# A nanobody against a bacterial plasmid stabilization protein

A histidine marked one edge of the site, sharing a helix with an aspartate and an arginine. Next to it lay a face of strands rich in leucine, valine and methionine, bordered by charged side chains. This surface belonged to the target, a bacterial plasmid stabilization protein.

Target sequence: MNYAVLVTDHVRRYAEGLPAEMKQLFVGAHTILSENPHKGHAMVGRLEGLRRFKAGPFRLVYEVDEKRRTLTTLMISWDS

Starting nanobody: QVQLVESGGGLVQPGGSLRLSCAASGIFSEPLVMGWYRQAPGKQRELVARSLSKDVAIYADSVKGRFTISRDNDKSTVYLQMNSLKPEDTAVYYCNIIVLLPDGDSLEKSWGQGTQVTVSS

Here is the predicted structure of the unmutated complex.
Amino acid sequence: MNYAVLVTDHVRRYAEGLPAEMKQLFVGAHTILSENPHKGHAMVGRLEGLRRFKAGPFRLVYEVDEKRRTLTTLMISWDS
Amino acid sequence: QVQLVESGGGLVQPGGSLRLSCAASGIFSEPLVMGWYRQAPGKQRELVARSLSKDVAIYADSVKGRFTISRDNDKSTVYLQMNSLKPEDTAVYYCNIIVLLPDGDSLEKSWGQGTQVTVSS
């Protein structure tokens, strides 16, 4: 069963402002992560517990709640 | 630098209520996530409630229907209203926030010092 995808208000507003092609990449990235949230890389140091995932030009920072089977995207930015 | 000040803990009888507050300072933008965790003696720290947005909050199953998380963005403060308290709710309650740093590309996670909640058995 796939993980439920949640986003912060920050990410929701960011995604609402994307061009259609970029929205498709946003959705595709979250489909991938919902099937296997461990495809991203664990972050270290002060950000331990968070994960990052590169989806084309995007870098997503998210966290996984294994007990509730949710992932929450906290931030999205360009990562060229 | 981010500082968190928790208040509102104390001793209460079963069935009673408490309201916890956590005021954040040294932040440059609205927190992305604000939440409450708790740790009872001999147990691991566990999620109590987490506010992801104005409209979305997550609760531990054990507190759902009894506890309510809320925000006051003007005061950069998160609250936890705890009703129908049980002895099992006895723990140190910690505030946690995640904020975006001024560069727009970095995050900071911060924890409060904790506030004791004791529900007499």

All structures were predicted, and every binding verdict was computed from them rather than measured. Residues are numbered sequentially along each chain, with no antibody scheme. Swaps always belong to the nanobody, and each mutant was built on and compared with the current lead, initially the starting sequence.

## CDR3 and the strand face

The first mutant was Y59G+L100E+L107F. In CDR2, Y59 had grazed target R68, while in CDR3, L100 had rested on target M75 and L107 on V61, L74 and M75. The predicted outcome for target engagement was a large loss. No reliable pose emerged. A charge beside methionine or a rigid ring in a leucine's place could each have been responsible.

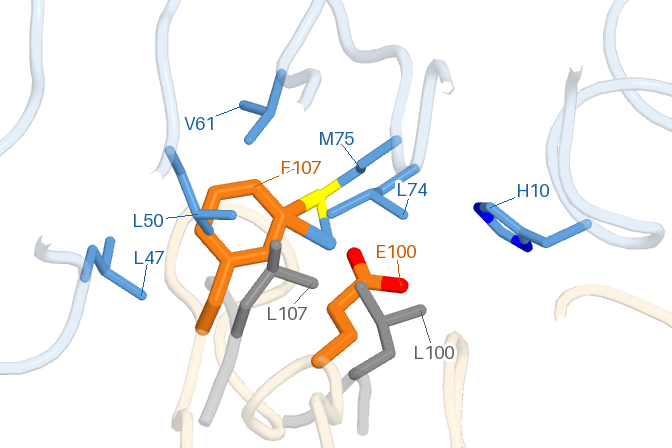
L107F and L100E near target V61, L74 and M75, with old side chains gray, new ones orange and target residues blue. Only one of the repeated predictions is pictured each time, with dashes for its possible hydrogen bonds; the description keeps to bonds found in a majority of the models.

Y59N+D105N+L107F changed Y59 and L107 again, along with D105 of CDR3, which had made a backbone hydrogen bond to target R59. The change sharply decreased predicted affinity. Again the nanobody could not be placed with confidence. Suspicion fell on the shared L107F, although both mutants had also lost Y59.

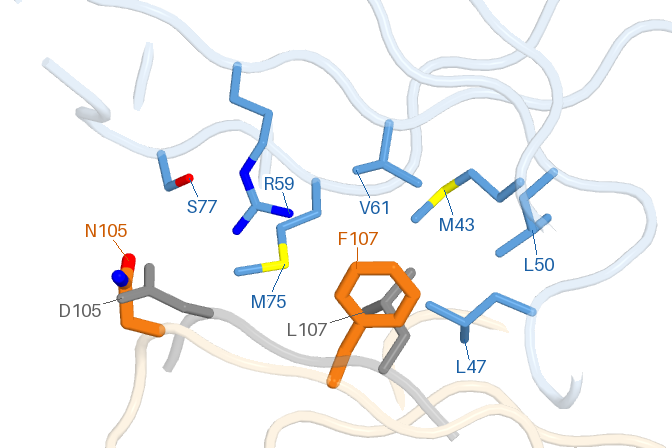
L107F and D105N near target R59, V61 and M75.

In L52M+S106R+L107G, the CDR2 residue L52 had lain against target L6 and T72, S106 had brushed M75, and L107 had covered its hydrophobic patch. These swaps presumably made the binder far inferior to the current lead. The pose was unresolved. Glycine offers no side chain to cover that patch, a plausible cost that could not be separated from the other swaps.

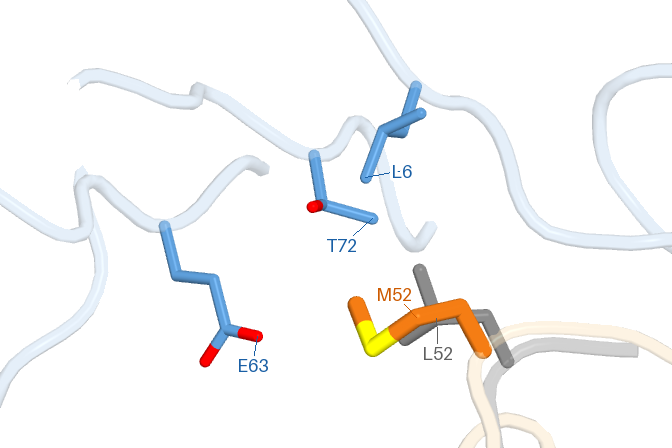
L52M near target L6, E63 and T72.

L32M+I98D+L100K altered L32 of CDR1, which had leaned on target H10, and I98 and L100 of CDR3, which had met L74 and M75. The mutant was predicted to bind far less strongly than the current lead. It yielded no trustworthy pose. Burying charges against nonpolar side chains means stripping away their water, which may explain the result.

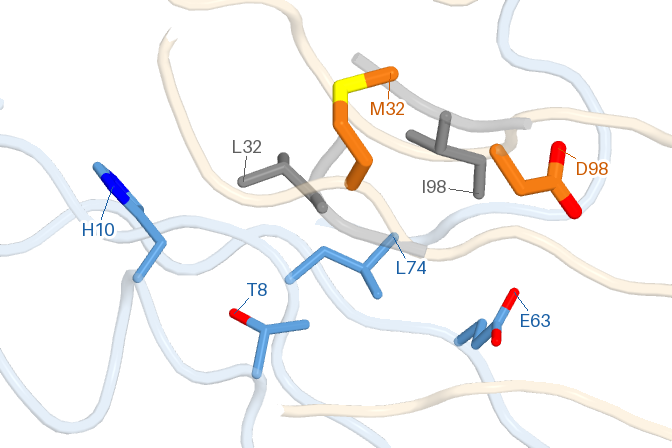
L32M and I98D, laid onto the earlier design's pose, near target H10 and L74.

G104Y replaced a CDR3 glycine that had only skimmed target M75. This mutant was expected to bind about as well as the current lead and was not kept. The tyrosine just reached M75 and S77, apparently burying too little to matter. Elsewhere, binder I58 shifted from target L6 to R68, and Y59 made a backbone hydrogen bond to R68.

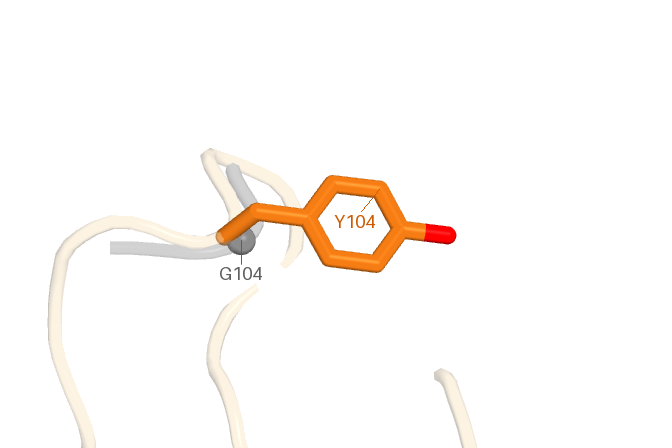
G104Y, with no target residue close enough to be drawn.

V56E+A57M+K109R changed two CDR2 residues without steady contacts, plus K109 of CDR3, which had hydrogen-bonded to the backbone of target E48 and lain against L50. It showed reduced binding in the prediction. R109 turned to form a salt bridge with target E63, already the partner of binder R50. E56 grazed L6, and M57 stayed clear. Binder E30 gained a salt bridge to target R13, and I58 and Y59 engaged R68, but I98 and L107 left L74. The new contacts apparently did not repay those lost.

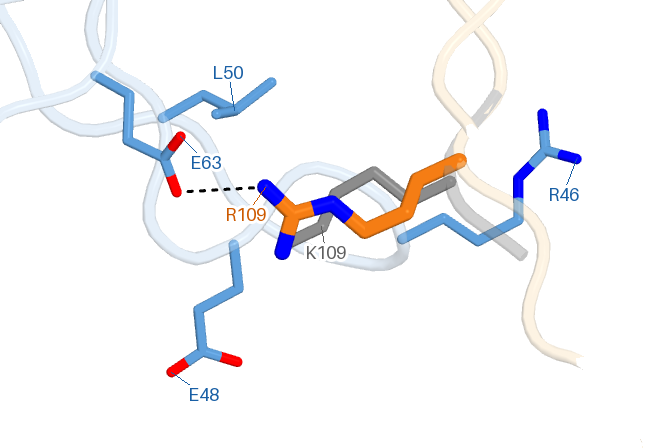
K109R near target E48, L50 and E63.

## CDR2 along L6 and D9

S53W enlarged a serine that had sat against target D9. The computed outcome was a loss. The tryptophan lay across D9 and R12, but binder K54 lost its backbone hydrogen bond to D9, and I98 and L107 came off L74. The bulky ring probably nudged the nanobody out of its seat.

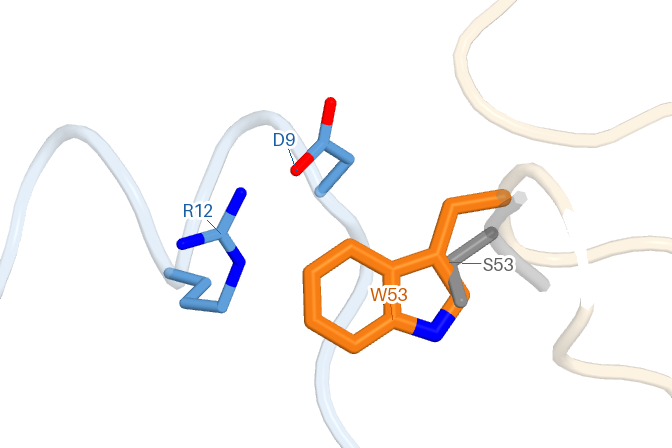
S53W near target D9 and R12.

L52I+K54E+V56L involved L52, which had packed against target L6 and T72, K54 with its backbone bond to D9, and V56, which had no lasting partner. The change increased predicted affinity, and this mutant became the current lead. I52 kept the same partners, L56 reached L6, and binder V33 settled on target L74, although S53 eased off D9. E54 retained the backbone bond despite bringing a like charge near D9. Extra hydrophobic cover was the likeliest benefit, though no swap was tested alone.

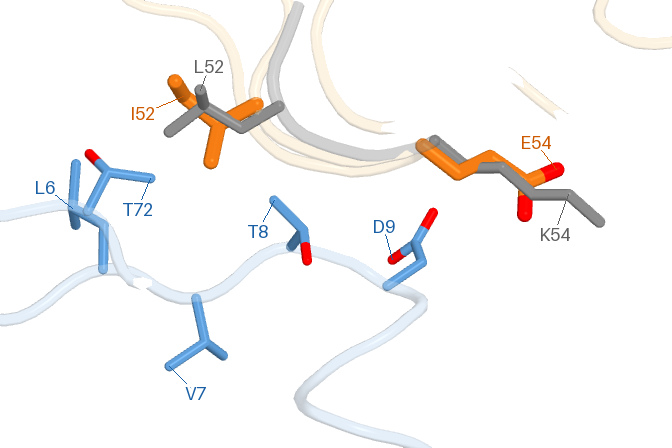
L52I and K54E near target L6, D9 and T72.

## CDR1 and the helix edge

In E30K+I58N, the CDR1 glutamate had formed a salt bridge with target R13 while lying near D9, and I58 of CDR2 had lightly touched L6 and R68. The pair presumably left the binder inferior to the current lead. K30 found no steady partner, N58 rested on R68, and the binder lost both V33's contact with L74 and D105's backbone bond to R59. A positive charge facing R13 was a reasonable suspect.

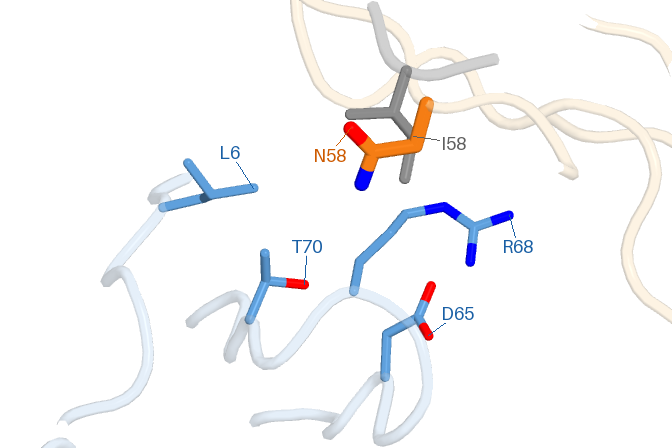
I58N near target L6 and R68.

F28T replaced a CDR1 phenylalanine that had made no steady target contact. The mutant was predicted to bind more strongly and took over as the current lead. T28 also stayed off the target, yet binder I98 gained packing on target L50, and L100 on H10. The effect seemed indirect, perhaps a change in how the loops settled.

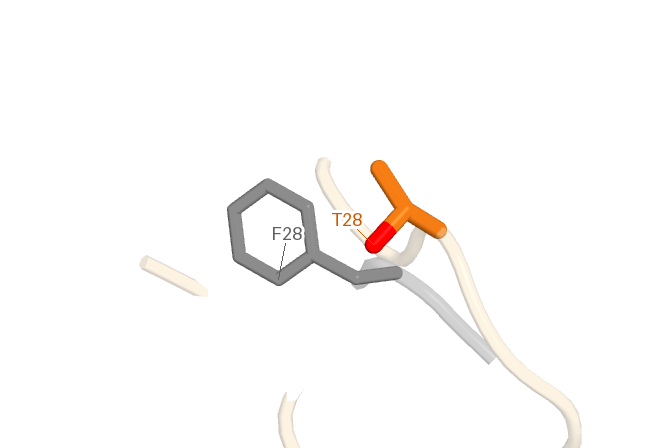
F28T, with no target residue close enough to be drawn.

S29G+V99W altered one residue in CDR1 and one in CDR3, neither in steady touch with the target. This mutant was expected to bind more tightly than the current lead, and both swaps were carried forward. Neither new residue engaged the target, so the contacts did not explain the gain.

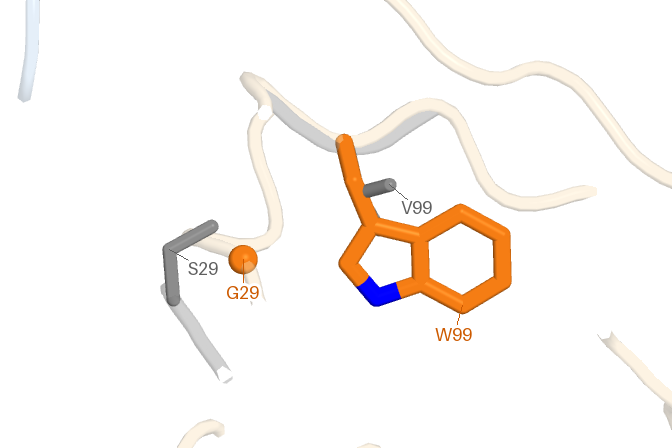
S29G and V99W, with no target residue close enough to be drawn.

## The rim of the site

I52F+S53N+L56D changed CDR2, where I52 had met target L6 and T72, S53 had grazed V7 and D9, and L56 had covered L6. It showed reduced binding in the model. F52 kept its partners, and N53 hydrogen-bonded to the V7 backbone while packing against T8 and D9. However, D56 and binder I58 both fell away from L6. Uncovering that leucine probably cost more than the hydrogen bond returned.

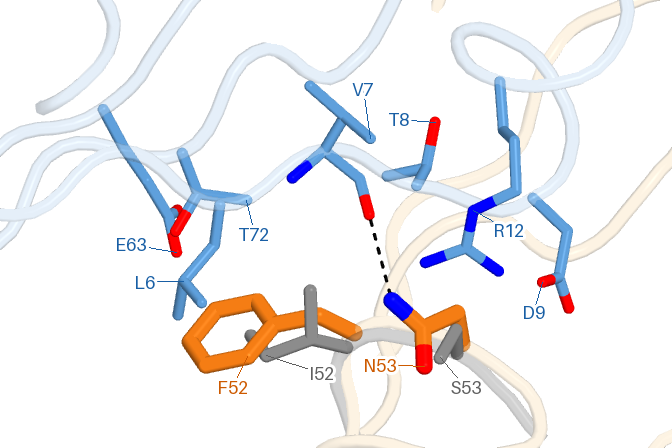
I52F and S53N near target L6, V7, T8, D9 and T72.

E30Y+D105Y removed two acids. In the current lead, E30 had packed against and hydrogen-bonded to target H10 while pairing with R13. D105 had held target R59 through a salt bridge and a backbone bond, and had hydrogen-bonded to S77. The predicted outcome was a loss. Y30 kept only a hydrogen bond to R13, and Y105 lay on S77. Binder I98 left target L50 and L100 left M75, while I58 gained R68. Either missing carboxylate could have mattered.

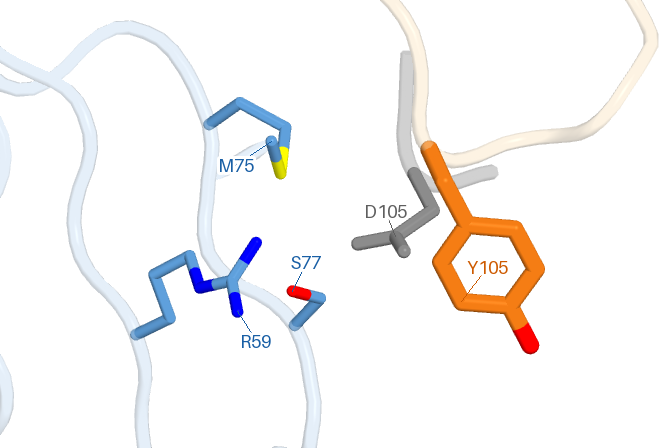
D105Y near target R59, M75 and S77.

D105Y+E108Q again replaced the partner of R59 and S77, this time with E108 of CDR3, which had formed a salt bridge to target R46. The change left predicted affinity about the same, and the current lead stayed. Y105 merely brushed R59 and M75, Q108 brushed R46, and binder L100 left M75. These salt bridges seemed dispensable, perhaps because water competes well at a rim. That pointed to E30Y as the costlier swap in the preceding mutant, unless E108Q had compensated here.

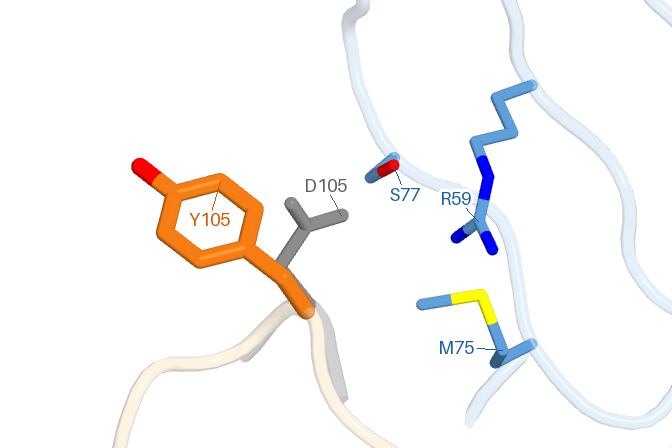
D105Y near target R59, M75 and S77.

## The patch around L74 and M75

In S53T+L107Y, S53 had been in light contact with target V7 and D9, and L107 had nestled among L47, V61 and M75. The pair presumably made the binder far inferior to the current lead. T53 packed on T8 and D9, and Y107 added M43 to the leucine's partners. Meanwhile, binder E30 lost H10 and D105 lost its backbone bond to R59. Together with the phenylalanine and glycine mutants, this suggested a niche fitted to leucine, though position 107 was never changed alone.

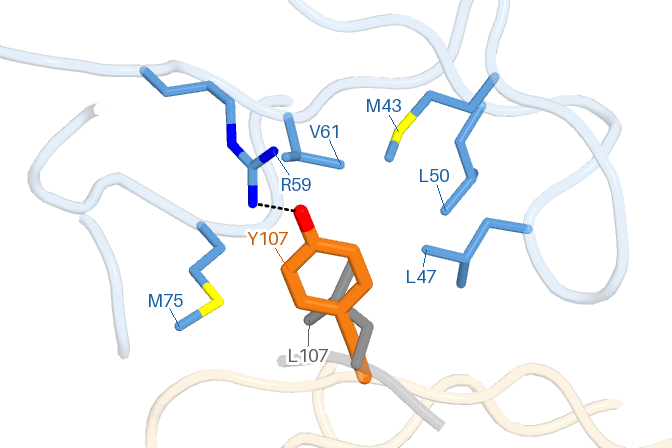
L107Y near target M43, L47, V61 and M75.

L32T+G104A+E108F replaced L32, which had spanned target H10 and L74, G104, which had skimmed M75 and S77, and E108, the partner of R46. The mutant was predicted to bind less strongly. T32 only grazed T8 and L74, A104 made no steady contact, and F108 lay on R46. Again E30 left H10 and D105 lost its backbone bond. Since other swaps at 104 and 108 had been tolerated, the shorter, more polar residue at 32 was the likeliest cause.

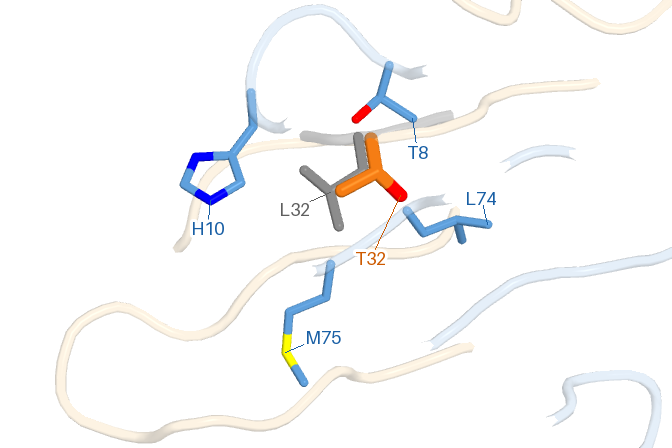
L32T near target T8, H10 and L74.

E30L+E54Y+D105W replaced the acids that had engaged target H10 and R13, D9, and R59 and S77, respectively. It was expected to bind less tightly than the current lead. L30 still packed on H10 but could offer neither hydrogen bond nor salt bridge. Y54 preserved the backbone bond to D9, W105 scarcely reached M75, and binder L100 slipped off M75. Losing E30's polar contacts was again a plausible reason.

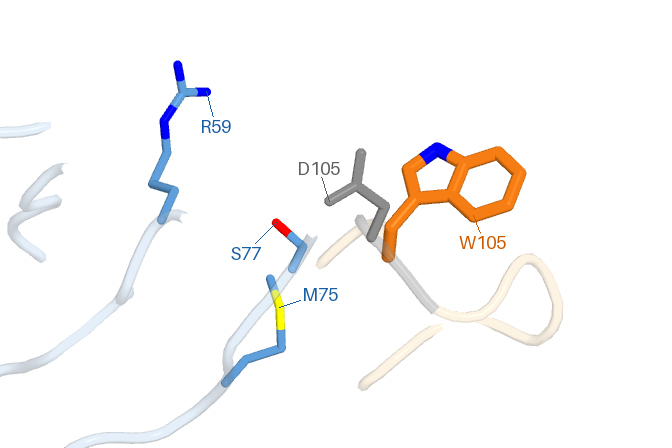
D105W near target R59, M75 and S77.

I98L+L100V reshaped two CDR3 residues, I98 having bridged target L50 and L74, and L100 having bridged H10 and M75. It showed reduced binding in the prediction. L98 kept only L74, V100 kept only M75, and binder V33 lost L74. Hydrophobicity alone seemed insufficient without the right branching and reach.

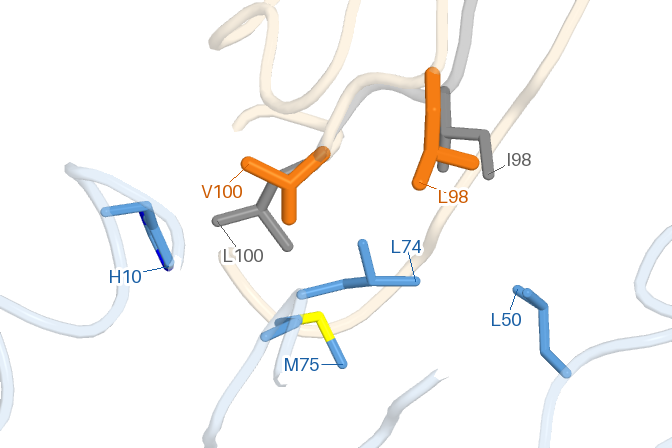
I98L and L100V near target H10, L50, L74 and M75.

## The whole interface

The best design carried F28T+S29G+L52I+K54E+V56L+V99W. It was predicted to bind far better than the starting nanobody, with a confidently modelled interface.

Final sequence: QVQLVESGGGLVQPGGSLRLSCAASGITGEPLVMGWYRQAPGKQRELVARSISEDLAIYADSVKGRFTISRDNDKSTVYLQMNSLKPEDTAVYYCNIIWLLPDGDSLEKSWGQGTQVTVSS

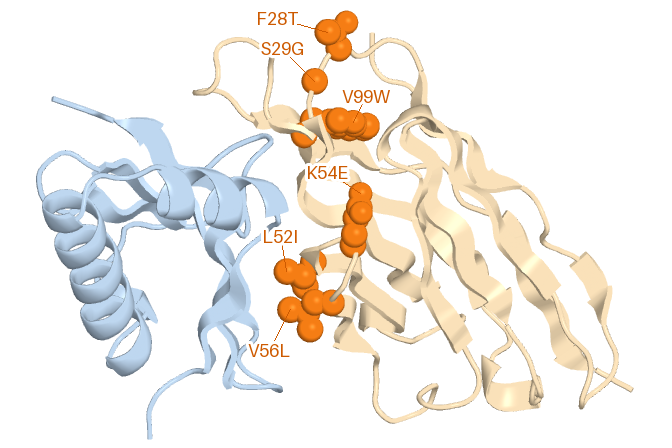
The final complex, with the target pale blue, the binder pale orange and side chains that differ from the start as orange spheres.

The predictions favored well-fitted aliphatic side chains over the target's hydrophobic face. Binder L107 covered target L47, V61 and M75, while L32, V33 and I98 gathered on L74, and L100 linked M75 to H10. In CDR2, I52, L56 and I58 covered target L6. At the helix, they favored a glutamate at binder position 30, able to engage both H10 and R13.

Around these, binder R50 paired with target E63, a contact never tested by a swap, and K109 bonded to the E48 backbone. Position 54 reached D9 through its backbone whichever side chain was tried, and the salt bridges from D105 and E108 appeared optional. Swaps without direct contact, at 28 and at 29 with 99, also improved predicted binding.

The predictions disfavored tryptophan at binder position 53. With the caution that these swaps came in combinations, they also argued against charges at 98 and 100, acids at 56, shorter side chains at 32 and 100, rings or glycine at 107, and giving up E30.